The target is a Gfo/Idh/MocA-like oxidoreductase C-terminal domain-containing protein from Burkholderiaceae, possibly just one domain of it.

Target sequence: MKVISHLDKVRRMAVLRQRLNPLADFELWFGTTLTASINVFNATLHLTGLTREDPVFSTIPGVHVVKQPDGSYARELRGLGDVSHVGWPEIEGEVPQAVRQLEHALHTIEHYRDPCVRGDRVPTQAIVDECEQAFTQVMYTFEQGLKGTEYENRESSAQSREHRDVAEASRRR

The site spans helices and adjoining loops, and the binder is a 63-residue minibinder.

Starting binder sequence: MKRKYVEVFAEDFSFEFSIDEEQEKKIEEIRDSGLSDEEAAEKVFKLVYGSEPLFPFKGFEIH

Predicted structure:
């Protein structure tokens, strides 16, 4: 998917996320948080040159945990399109610091998906706070990664002002 | 029994909800009702979330 499409989806999820009560609407709030974070990750992979934009939304889910000859598992980058996995296992080798920061944040958020969204564990305020902290790091890393790119001027291309009065105050550059 | 979940999907994203046995049975009834995929997904979303859909969903899947 194109970087501009990732950016649009991040903004749409962030708007929806702000309307939700994190505890009362945890499953949906978590879904918007994780979806935005995955889009930041893929945009960052494209911007750092680890993957290239695919003009079509990825029609092949999963590049993908690949079993290695020694029996371990690694994420294999296709070089084209998006990765569908959420920061686990880590990409092997040297990657930009922003990629490692995003992998860590995504792993923190994703840790709660199986027990709290797919399972029956009741989420707590501590779980919400941990996911929120990780998401704040995701958004900070994203904003830093956009500096000096053609996407830094995102106010003119993807912003709706009528739905963002609270977020506008907190999302100032 | 292992807890199941339902995925309700739009064109390019989805949401997941944990479901119990009663909800699973009702979701299966919706699947078998002869509704379009979009109409069935809307009903499934209302069942698990408890209010109107935020998006026009395209379908759902039980996991």
């Amino acid at each position: 998917m194109k970087v501009i499409s990732h950016l649009d989806k991040v903004r749409r999820m962030a708007v929806l996320r702000q309307r939700l009560n994190p505890l009362a609407d945890f499953e949906l709030w978590f879904g918007t948080t994780l979806t935005a974070s995955i889009n930041v990750f893929n945009a960052t992979l494209h911007l750092t040159g680890l993957t290239r934009e695919d003009p079509v939304f990825s029609t092949i889910p999963g590049v993908h945990v690949v079993k290695q000859p020694d029996g371990s598992y690694a994420r294999e980058l296709r070089g084209l399109g998006d990765v569908s996995h959420v920061g686990w296992p880590e990409i092997e080798g040297e990657v930009p610091q922003a990629v490692r920061q995003l992998e860590h944040a995504l792993h923190t958020i994703e840790h709660y998906r199986d027990p709290c969204v797919r399972g029956d564990r009741v989420p707590t305020q501590a779980i919400v706070d941990e996911c929120e902290q990780a998401f704040t790091q995701v958004m900070y890393t994203f904003e830093q990664g956009l500096k000096g790119t053609e996407y830094e001027n995102r106010e003119s291309s993807a912003q709706s002002r009528e739905h963002r009065d609270v977020a506008e105050a907190s999302r100032r550059r | 029994m292992k807890r199941k979940y339902v995925e309700v999907f739009a064109e390019d994203f989805s949401f997941e909800f944990s479901i119990d046995e009663e909800q699973e049975k009702k979701i299966e009834e919706i699947r078998d009702s002869g509704l379009s995929d979009e109409e069935a997904a809307e009903k499934v979303f209302k069942l698990v979330y408890g209010s109107e859909p935020l998006f026009p969903f395209k379908g759902f899947e039980i996991h």

All structures and outcomes here are computed predictions, not measurements.

## Variant 1: F45D

Does F45D improve or worsen predicted binding? It worsens it. Phe45, in the binder's second helix, only grazes target Leu28. The variant cannot be placed reliably, so the cause is uncertain, but a charge may be unwelcome in this nonpolar spot.

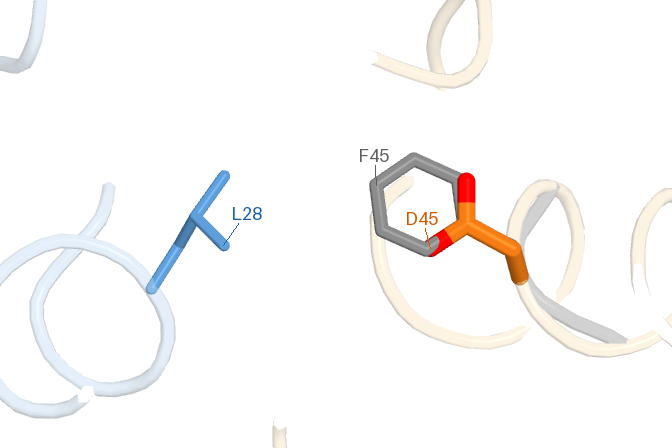
F45D laid onto the earlier design's pose near target Leu28, with the old side chain gray, the new one orange and the target's residues blue. The close-ups each come from a single predicted structure, whose polar contacts are dashed; the text follows the consensus of the predictions, so the two can differ.

## Variant 2: Y5K

Would Y5K be preferred over the starting design? No, the start is predicted to bind far better. Tyr5, on the binder's first strand, rests against target Arg118. Lysine removes the ring and may repel that arginine, though the variant yields no dependable pose.

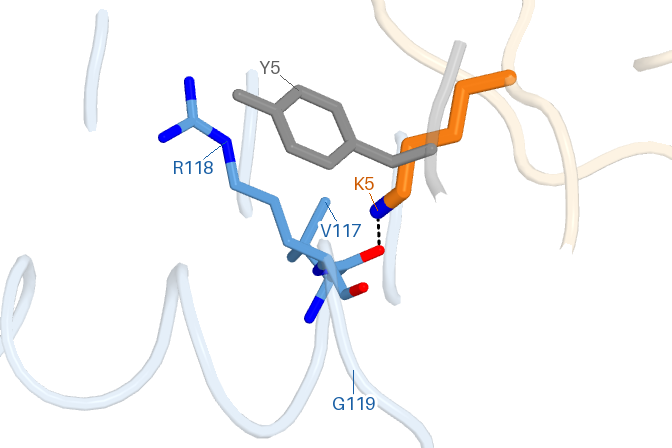
Y5K with target Val117, Arg118 and Gly119.

## Variant 3: F13L

Is F13L expected to keep, gain or lose binding? It is likely to keep it, and is not carried forward. At this binder loop position, leucine retains phenylalanine's contact with target Met13 and adds Thr35. Losses elsewhere may offset that: binder Asp12 leaves target Phe57, and binder Ser18 loses its backbone hydrogen bond to target Glu27.

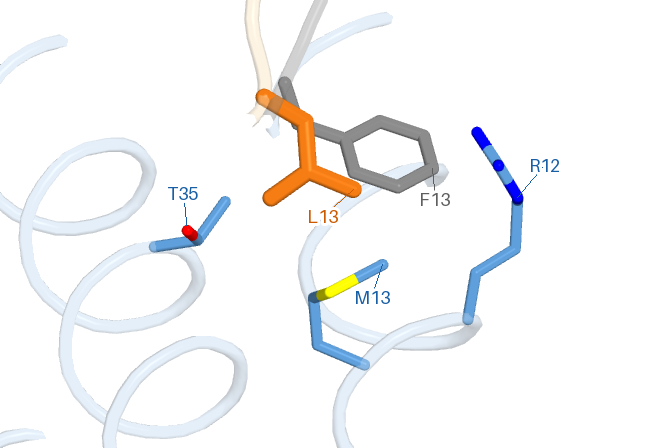
F13L with target Arg12, Met13 and Thr35.

## Variant 4: F15I

Would F15I strengthen the binder's grip? No, the predicted grip weakens. Phe15, on the binder's second strand, lies over target Leu28, Gly31 and Thr32. Glycine leaves a shallow hollow on the helix, which a flat ring probably covers better than branched isoleucine. No reliable pose emerges to confirm this.

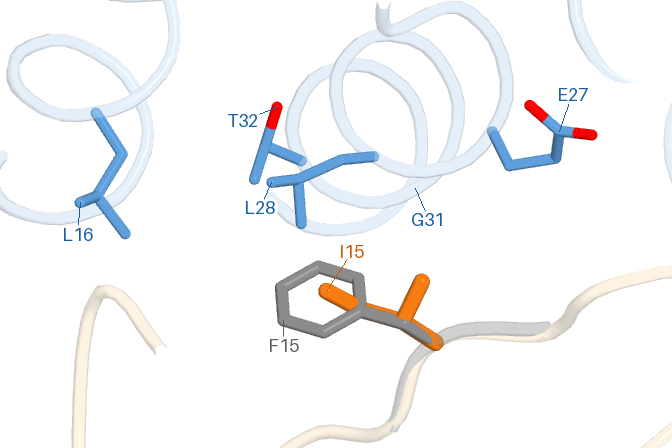
F15I with target Leu16, Glu27, Leu28, Gly31 and Thr32.

## Variant 5: F15L

Does F15L improve or worsen modelled binding? It worsens it greatly. Again the binder's placement is uncertain. Leucine is hydrophobic too, so the patch around target Gly31 seems to need phenylalanine's size and shape as well.

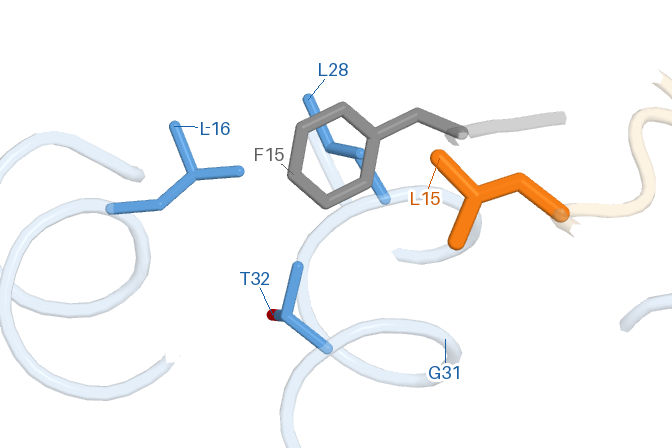
F15L with target Leu16, Leu28, Gly31 and Thr32.

## Variant 6: L54D

Would L54D be preferred over the starting design? Yes, it is predicted to bind better and becomes the best design so far. Leu54, in a binder loop, leans on target Leu16 and Leu28, whereas aspartate forms a salt bridge with target Arg19. The charge pair apparently outweighs both the lost packing and the parting of binder Arg3 from target Gly119.

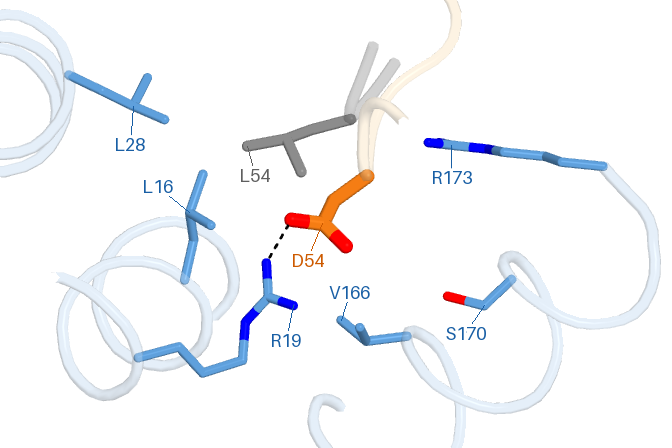
L54D with nearby target residues, including Leu16, Arg19 and Leu28.

## Variant 7: S51H

Is S51H, added to L54D, expected to keep, gain or lose binding? It is likely to lose binding, so serine stays. Neither residue makes steady target contact from this binder loop, but binder Phe55 comes away from target Arg12 and Met13. The larger side chain may disturb the loop.

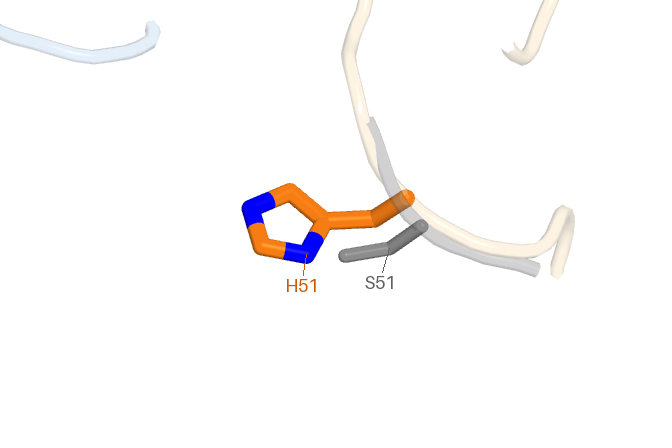
S51H, with no target residue close enough to draw.

## Variant 8: Y49S

Would Y49S strengthen the grip? Yes, predicted binding strengthens, and Y49S joins L54D in the best design so far. Tyr49, in the binder's second helix, covers target Leu20, Asp25 and Leu28, while the small serine only brushes Leu28. The contacts do not explain this gain.

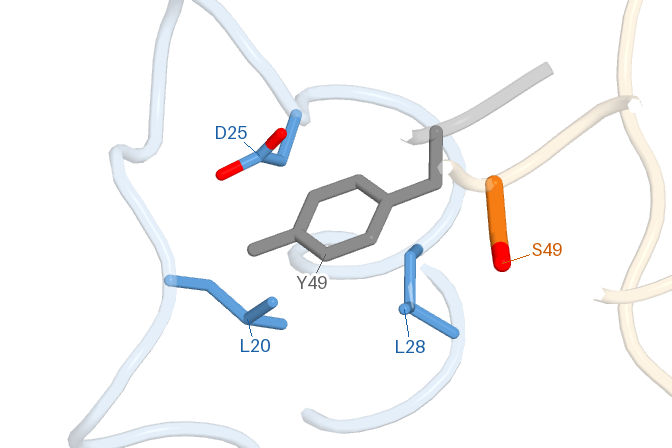
Y49S with target Leu20, Asp25 and Leu28.

## Variant 9: S18D

Does S18D improve or worsen predicted binding? It worsens it sharply. Ser18, on the binder's second strand, hydrogen-bonds through its backbone to target Glu27 and also bonds to the backbone of target Val117 and Gly119. The variant has no trustworthy pose, but aspartate may crowd this network and repel Glu27.

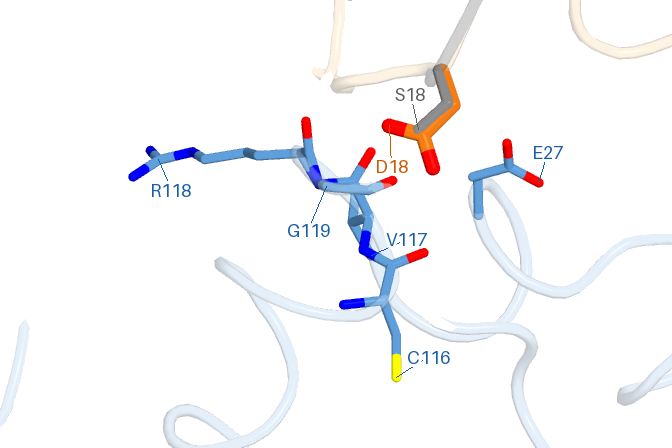
S18D laid onto the earlier design's pose, with target Glu27 and Cys116 through Gly119.

## Variant 10: S51H

Would S51H, now added to Y49S/L54D, be preferred over the best design so far? Yes, it is predicted to bind better and is carried forward. Binder Ser51 only skims target Arg19, Leu20 and Leu28. Histidine settles against target Leu20, Asp25 and Leu28 and hydrogen-bonds to Asp25. Binder Tyr49 once covered this surface, so its removal probably made room, which would explain why the same replacement fared differently before.

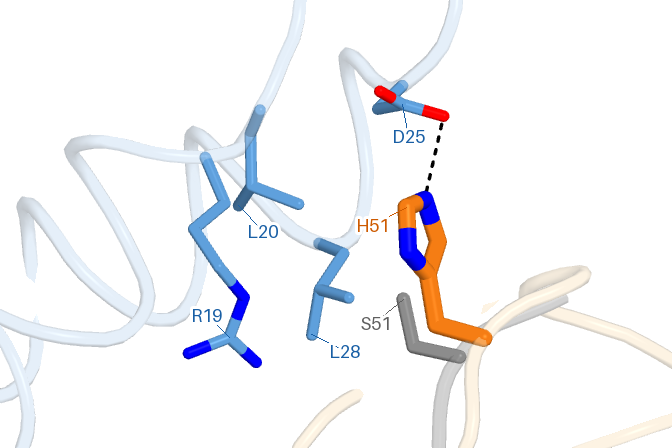
S51H with target Arg19, Leu20, Asp25 and Leu28.

## Variant 11: P56A

Is P56A expected to keep, gain or lose binding? It is likely to keep it, and proline stays. Pro56, in a binder loop, just reaches target Arg12, and alanine makes no lasting contact. The position seems peripheral, although binder Asp54 gains a backbone hydrogen bond to that arginine.

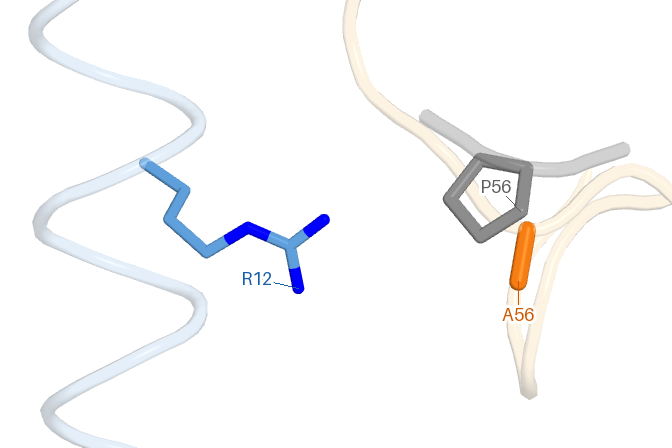
P56A with target Arg12.

## Variant 12: Y5F

Would Y5F strengthen the grip? No, predicted binding stays roughly level, and tyrosine remains. Phenylalanine on the binder's first strand still lies against target Arg118 and also meets Leu80. This suggests that the ring matters more than the hydroxyl.

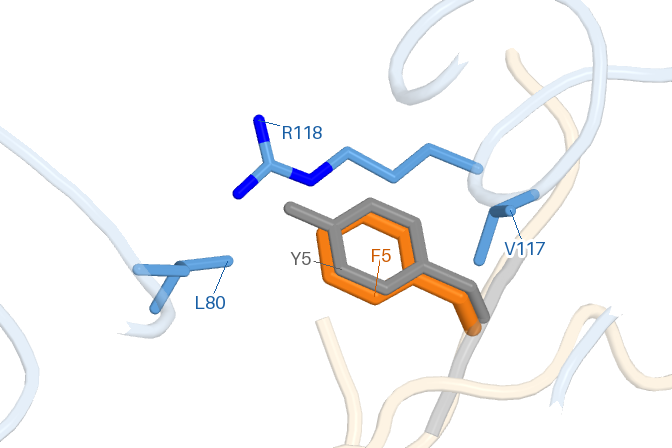
Y5F with target Leu80, Val117 and Arg118.

## Variant 13: Y5D

Does Y5D improve or worsen computed binding? It worsens it. Despite its negative charge, aspartate makes only glancing contact with target Arg118 and Val117. Binder Ser18 gains a hydrogen bond to target Glu27 but loses bonds to the backbone of Val117 and Gly119. The ring may help seat this edge of the binder.

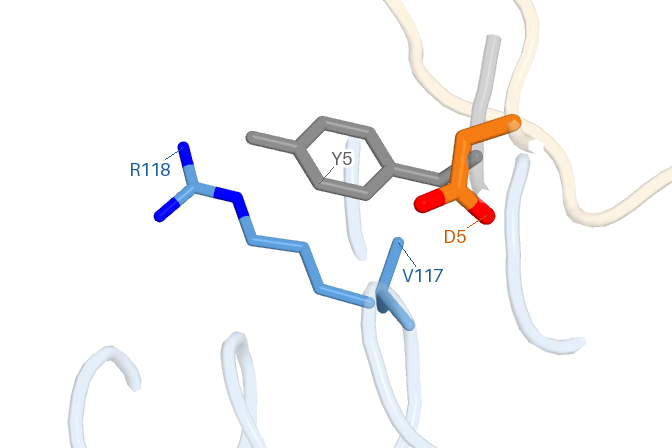
Y5D with target Val117 and Arg118.

## Variant 14: F13Q

Would F13Q be preferred over the best design so far? No, it is predicted to bind far worse. Binder Phe13 now contacts target Lys9, Met13 and Thr35, and polar glutamine keeps only Thr35. Binder Glu11 gains bonds to target Lys9 and Arg12, but binder Asp12 and Phe55 lose packing and Asp54 loses its salt bridge. A hydrophobic residue in this loop seems to steady the wider interface.

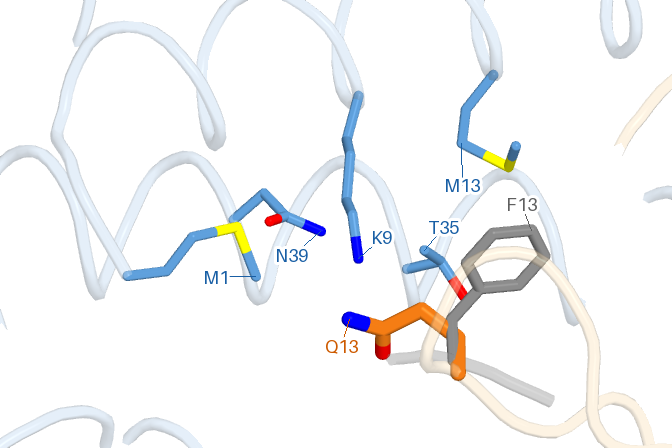
F13Q with target Met1, Lys9, Met13, Thr35 and Asn39.

## Variant 15: F15H

Is F15H expected to keep, gain or lose binding? It is likely to lose a great deal. Histidine keeps target Leu28, Gly31 and Thr32 but misses Met13, which binder Phe15 now reaches. The salt bridge from binder Asp54 to target Arg19 also goes. A smaller, polar ring probably suits this largely nonpolar patch poorly.

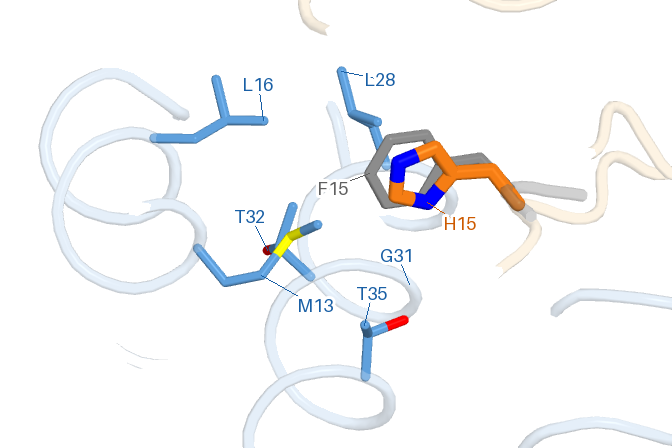
F15H with target residues including Met13, Leu28, Gly31 and Thr32.

## Variant 16: F15A

Would F15A strengthen the grip? No, the predicted grip is far weaker. Alanine gives up the ring's packing and scarcely reaches target Leu28. The pose shifts, and binder Phe13 moves onto target Gly31 and Thr32, perhaps partly filling the vacancy.

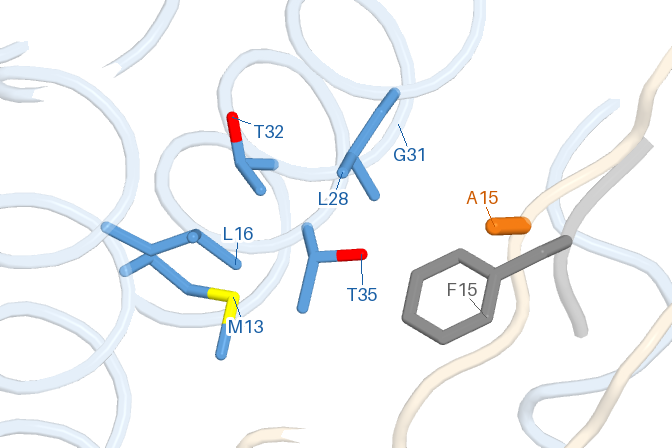
F15A with target residues including Met13, Leu28, Gly31 and Thr32.

## What the predictions favor

The best design overall is Y49S/S51H/L54D, predicted to bind far better than the start, with a confidently modelled interface.

Final binder sequence: MKRKYVEVFAEDFSFEFSIDEEQEKKIEEIRDSGLSDEEAAEKVFKLVSGHEPDFPFKGFEIH

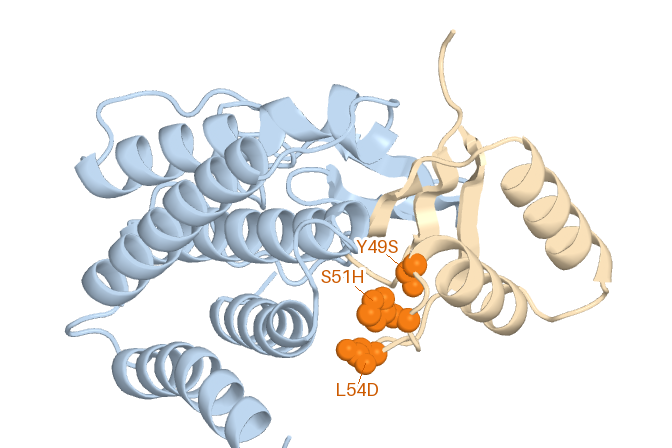
The final complex, with the target pale blue, the binder pale orange and side chains that differ from the start as orange spheres.

The predictions favor a hydrophobic center: binder Phe15 over target Leu28, Gly31 and Thr32, with phenylalanine or leucine at binder position 13 against target Met13. At one edge, they favor tyrosine or phenylalanine at binder position 5 against target Arg118, and binder Ser18 bonding to the neighboring target backbone. At the other, they favor binder Asp54 paired with target Arg19, and binder His51 against target Asp25, provided binder position 49 is small, as serine is.

On the binder, they disfavor aliphatic or polar replacements for Phe15, lysine or aspartate at 5, glutamine at 13, aspartate at 18 or 45, and His51 alongside Tyr49.